# A minibinder against a Marinifilum nuclear transport factor 2 family protein

The target is a nuclear transport factor 2 family protein from Marinifilum. Its binding site combines several strand segments with neighboring helical residues.

Target sequence: MKKLILTTLIAGLLFGYACDTHKKDSLSNQNIETIKSEIQVLLKQIIEDASEVNHEKVMEYYSDQPDFISISNGIKSDYTEFHELCKNNYESSKNQIIDNSETIIEVLDAETVLVTLGGKAQVNLKNDDQIKVEPFSITLLFKKMNGAWKITYTHESGNHVYVENDTSTN

Starting 64-residue minibinder: RRYQLYAFRAGDGIWRLIIPIEEGQVVVRAEVVDKLDDDSLVVEVTLRDADGDTYTEELEAERV

Modelled complex:
């Protein structure tokens, strides 16, 4: 008898959360499209800054909080480690060409967006060699923090091939 | 020249493997088969040629 009554009370509470249609109304299709547009602008800016190998600008899109996570091909980094990796990689590079062929934007709520990017890239190194990354896949979790969208989690994988330039042997 | 690049976790370390490849070759398997010292792993690598033939060689991965 007591267990049955308790189960009914819990079910009533869960039904109360199911009435979140008021919250869904505040996250209308227009609000969702506005958020998607904001994220699309950010993604374009991130890709442009990364293509110019500007590590200081690229790192500004990421949260510097202790709970930040970056995973690259199974290797986990905190913010400080990720910043240092980005800096070191970009210092070896002239630029990179990023062919972002797939973008999936999923608005989870008004302050949380999940992004999937796919494509291929070519890193043009200062020594005229290249690193070809084909394919790559990147997942970004954006959270709105103090009025700005910040990446709090990223997971990427890619197939990396180093190509020596024939003229680099002159 | 072309090189397949891998970075991977094994044991308590992060390792880098650099595999010389010819145009049209792909790496189809890489397996750690030994540890020479604290800074070197032996990785058995299987490559496939453009013709579909495979062969295997041992390379050293270095601790990062």

The binder's first strand pairs with the target strand running from N159 to E164. Binder R1, Y3 and L5 form backbone hydrogen bonds with target E164, Y162 and H160, respectively, and binder Q4 hydrogen-bonds to N159 and the backbone of H160. Binder I14 rests against target I75, and binder I21 against target V161.

All structures and changes in binding described here are computed predictions, not measurements. Each mutant is made from and compared with the reference, the best design so far. Residue numbers above 64 always belong to the target.

## The first strand and its surroundings

With L5F, predicted binding is far weaker than for the starting design. Binder L5 lies against target H160 and Y162, whereas the mutant cannot be placed reliably on the target. Phenylalanine is also hydrophobic, so its larger, rigid ring is the likely difficulty.

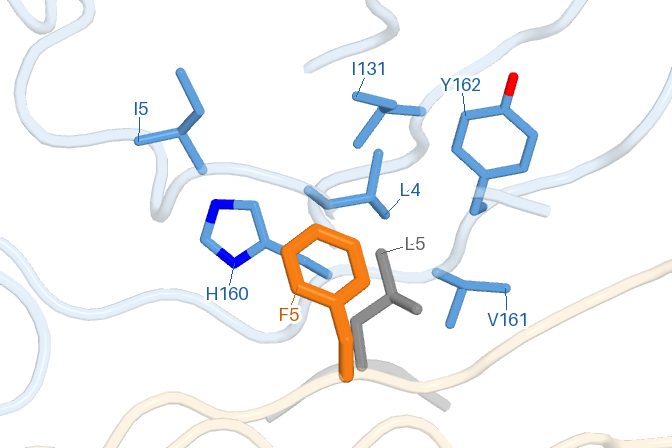
L5F beside target I131, H160, V161 and Y162, with the old side chain gray, the new one orange and target residues blue. Here and below, any dashes link polar atoms that lie close in one sampled model; some don't hold up in repeat predictions, and the text doesn't count them.

L5N+R9V scores far below the reference. No dependable binding mode emerges. Asparagine puts a polar amide where leucine met the rings of H160 and Y162, while binder R9 only grazed target G74, I75 and K76. Position 5 is the likelier cause, although the swaps are not separated.

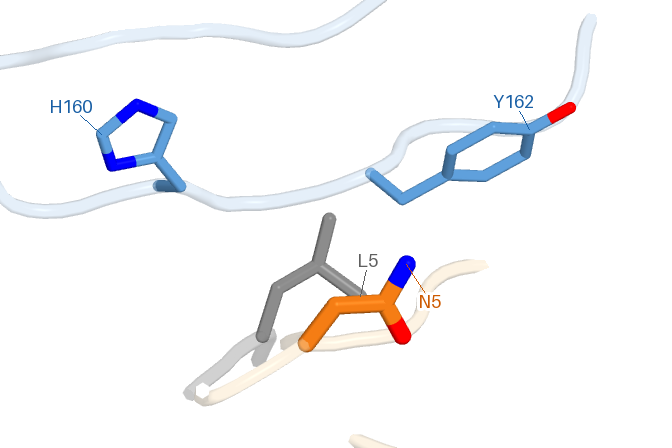
L5N laid onto the earlier design's pose, with target H160 and Y162.

The predicted effect of R1Y+L5M is negative. Binder Y1 keeps the backbone bond and contact with E164, M5 keeps leucine's interactions with H160 and Y162, and R2 gains contact with V161. These contacts do not explain the decline, though flexible methionine may fit less snugly than branched leucine.

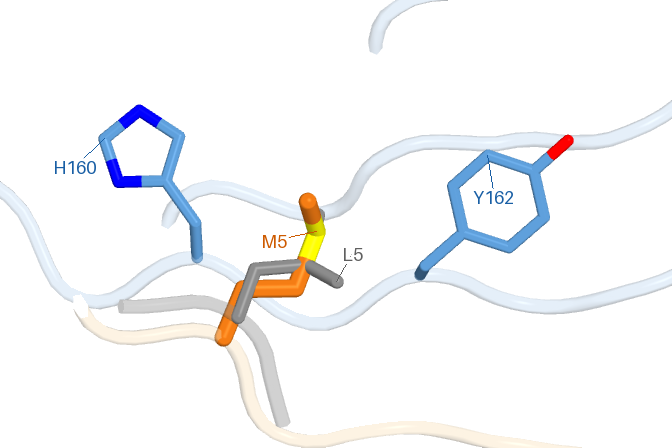
L5M next to target H160 and Y162.

R2W+L5S gives much weaker predicted binding. The reference has binder R2 against V163 and L5 against H160 and Y162, but the mutant's position is uncertain. Small, polar serine probably cannot replace leucine's nonpolar surface, and the bulky tryptophan may add a cost of its own.

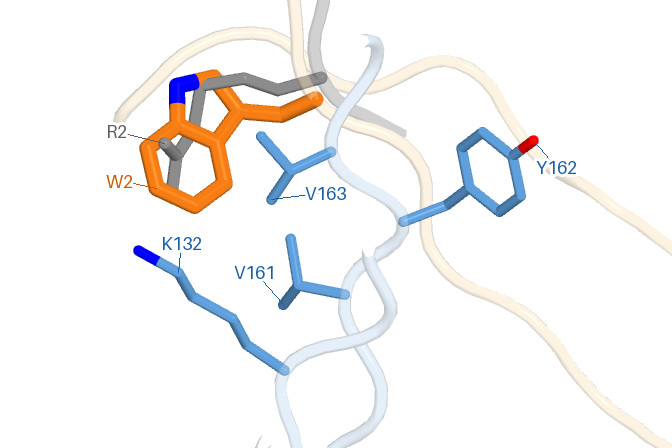
R2W among target K132, V161, Y162 and V163.

For R1A+L5Y, the predicted effect is strongly negative. Again the complex has no reliable arrangement. Alanine removes most of the side chain that lay along E164, and tyrosine brings a ring to position 5. The resemblance to L5F suggests that the ring alone could account for the loss.

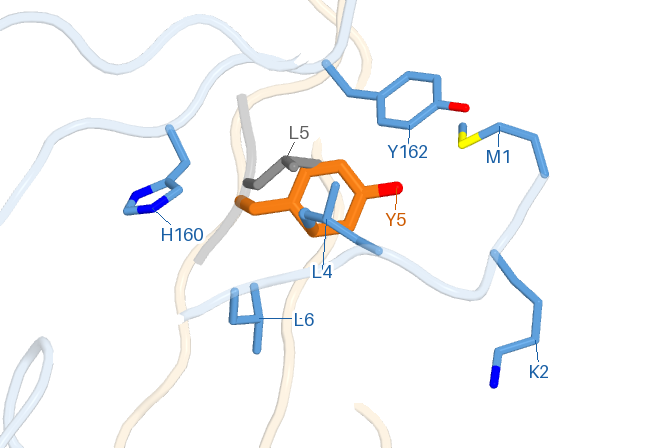
L5Y with target M1, K2, L4, L6, H160 and Y162.

Predicted binding is far weaker for L5N+R9L. Leucine's fit against H160 and Y162 gives way to a complex too uncertain to interpret. Both mutants containing L5N fare alike, which is consistent with a need for nonpolar contact, but both also remove binder R9.

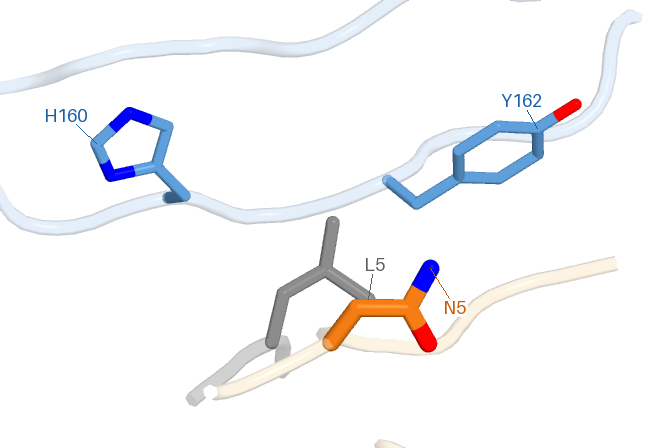
L5N overlaid on the earlier design's pose, beside target H160 and Y162.

K35E scores about level with the reference and is not retained. Neither lysine nor glutamate at this position in the binder's third strand makes lasting contact with the target, which may be why reversing the charge matters so little.

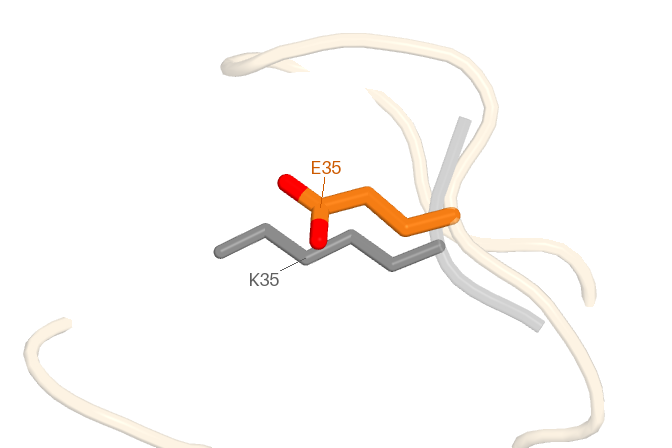
K35E, with no target residue close enough to be drawn.

R2V weakens predicted binding, so the starting design remains the reference. Arginine lies against target V163, while valine only brushes V161, Y162 and V163. Valine generally suits strands, but here it appears to lack the reach of arginine, whose long hydrocarbon stem can serve as a nonpolar surface.

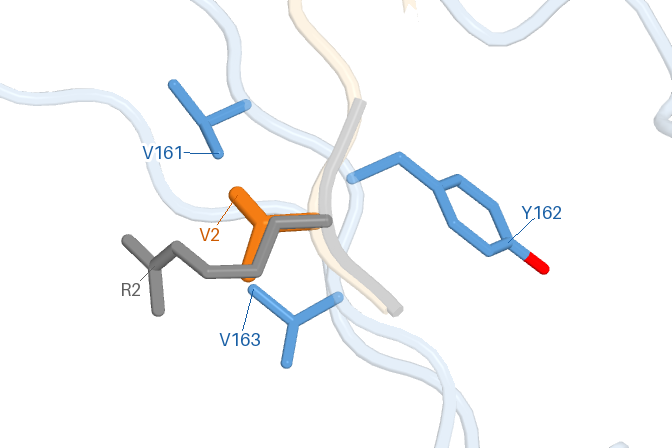
R2V near target V161, Y162 and V163.

## The binder's wider sheet

A7D+I18L scores above the starting design and becomes the reference. Binder A7 skimmed target N73 and I75, and D7 skims only I75. In the second strand, L18 reaches Y162, whereas I18 had no stable target contact. The binder also shifts: R2 meets V161, Y3 gains a hydrogen bond to E164, and L5 reaches I131. Leucine's different branching may help enclose Y162, but neither swap can be credited alone.

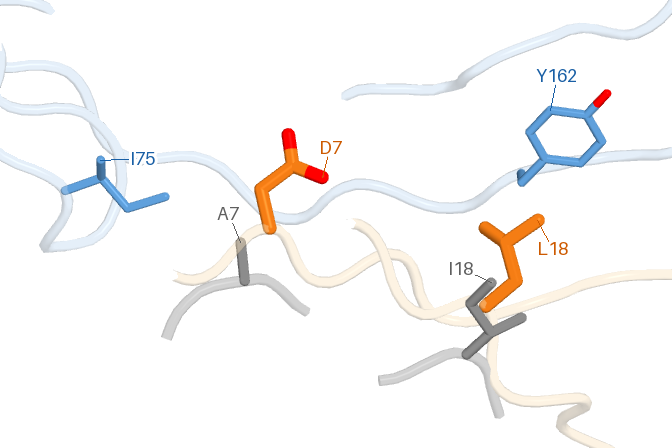
A7D+I18L with target I75 and Y162.

Adding V28L makes predicted binding stronger, and the swap is carried forward. Neither side chain at this third-strand position contacts the target consistently. Elsewhere, binder I21 settles against V161, and binder R2 no longer sits close to the like charge of K132. The larger leucine may act indirectly by adjusting the binder's own packing.

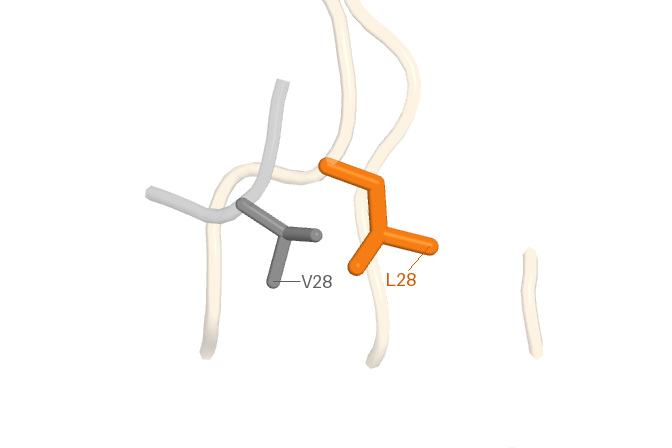
V28L, with no target residue within drawing range.

Y3R+F8D has a large negative predicted effect. In the reference, binder Y3 pairs its backbone with Y162 and lies against Y162 and E164, while F8 is in marginal contact with I75. The mutant has no trustworthy placement. Losing the tyrosine ring is a plausible cause, though aspartate, a poor strand former, could also unsettle the first strand.

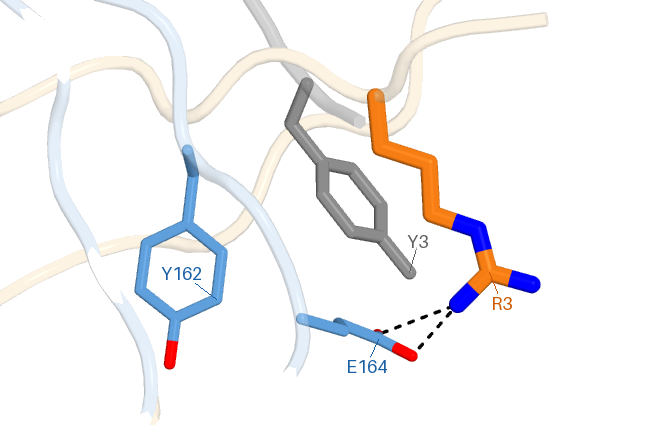
Y3R beside target Y162 and E164.

R1Y+R16H scores far below the reference. Binder Y1 keeps the backbone bond to E164 and adds contact with that residue, but H16 loses arginine's light touch on N89 and I131. Binder R9, which in this reference hydrogen-bonds to the backbone of K76 and forms a salt bridge with E81, loses both interactions, and I14 leaves L85. This suggests loosening along the helical side of the site. R1Y also appeared in an earlier unfavorable pair, so R16H cannot be singled out.

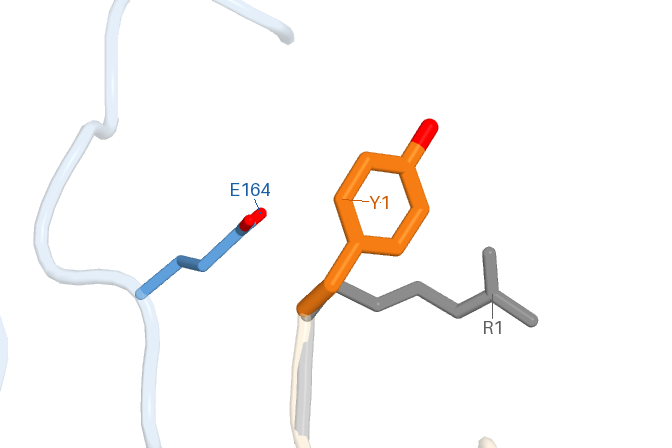
R1Y next to target E164.

With Y3W, predicted binding is weaker. Tryptophan preserves the backbone bond to Y162 and the contacts with Y162 and E164, but binder I21 parts from V161. The larger ring may fit locally at the expense of the fit elsewhere.

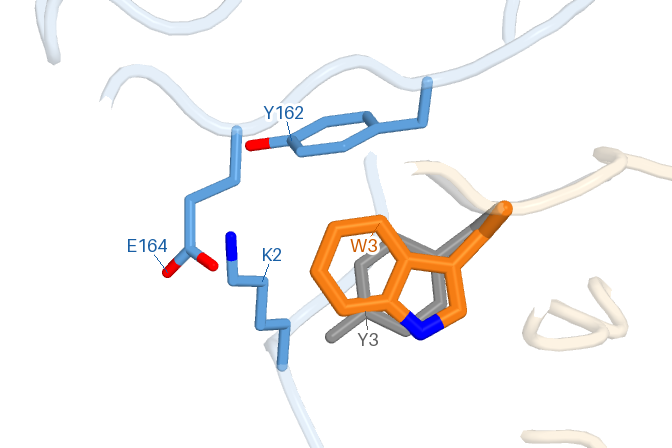
Y3W with target K2, Y162 and E164.

The predicted effect of R2V+L5A is strongly negative. Binder V2 only grazes V161 and Y162, where arginine lay against V161 and V163. A5 retains the backbone bond and contact with H160 but no longer reaches I131 or Y162, and binder I21 loses V161. Backbone pairing thus seems insufficient without side chains long enough to cover the neighboring surface. R2V alone was unfavorable earlier, so both swaps may contribute.

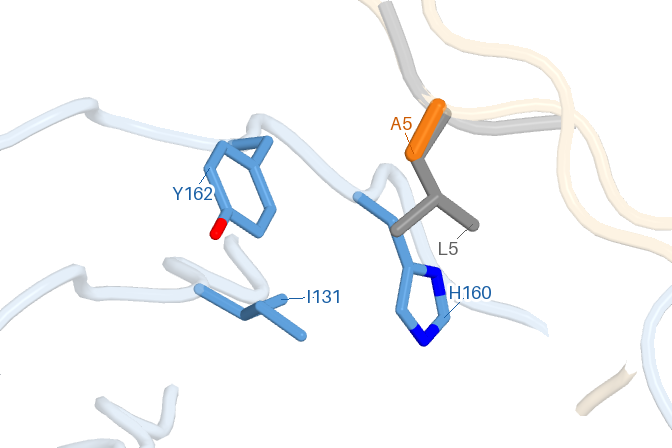
L5A beside target I131, H160 and Y162.

## The edges of the interface

W15Y+I21K strengthens predicted binding and becomes the reference. Binder position 15 has no persistent target contact before or after. In the loop, K21 rests against V161 as isoleucine did, and binder R1 gains contact with E164. Lysine may offer its hydrocarbon stem to the valine while leaving its charge in water. The contacts change little, however, and do not reveal which swap is responsible.

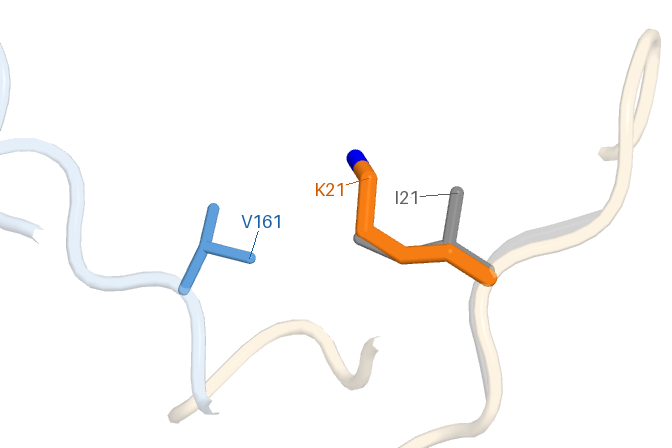
I21K next to target V161.

For R1E+R9E, predicted binding is far weaker, and the reference stands. Binder E1 keeps only the backbone bond with E164. E9 lies against I75 but loses arginine's hydrogen bond to the K76 backbone and its salt bridge with E81. Binder I14 also loses contact with E81, and binder V64 with L85. Each swap replaces a positive charge near a target glutamate with a negative one, so repulsion is a reasonable explanation.

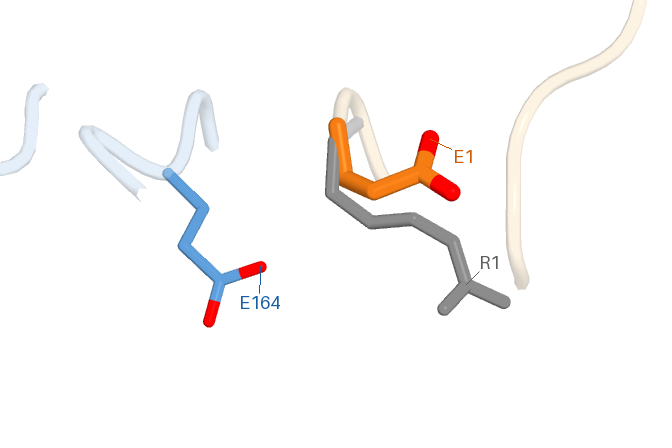
R1E beside target E164.

## The interface as a whole

The best design carries A7D+W15Y+I18L+I21K+V28L. Its predicted binding is far stronger than that of the starting design, and its interface is modelled with confidence.

Final sequence: RRYQLYDFRAGDGIYRLLIPKEEGQVVLRAEVVDKLDDDSLVVEVTLRDADGDTYTEELEAERV

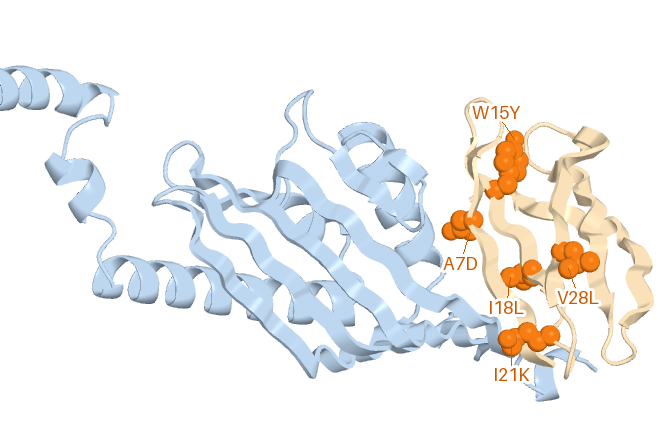
The whole final complex, with the target pale blue, the binder pale orange and side chains that differ from the start as orange spheres.

The predictions favor a binder strand that pairs with target H160, Y162 and E164 through positions 5, 3 and 1, supported by hydrogen bonds from Q4. Leucine is preferred at position 5, where it meets I131, H160 and Y162. Every mutant replacing it scores lower, although only phenylalanine is tested alone. Position 3 favors tyrosine over tryptophan, and position 2 favors arginine's reach toward V161 and V163.

Around this strand, the favored design sets binder L18 against Y162, K21 against V161, and I14 against I75, E81 and L85, with L28 apparently helping indirectly. It keeps arginine at position 1 beside E164 and at position 9 beside K76 and E81. The predictions argue against aromatic, small or polar side chains at position 5 and a short one at position 2. On the evidence of paired swaps, they also disfavor charged replacements at positions 3 and 8, tyrosine at 1 with histidine at 16, and acidic residues at positions 1 and 9.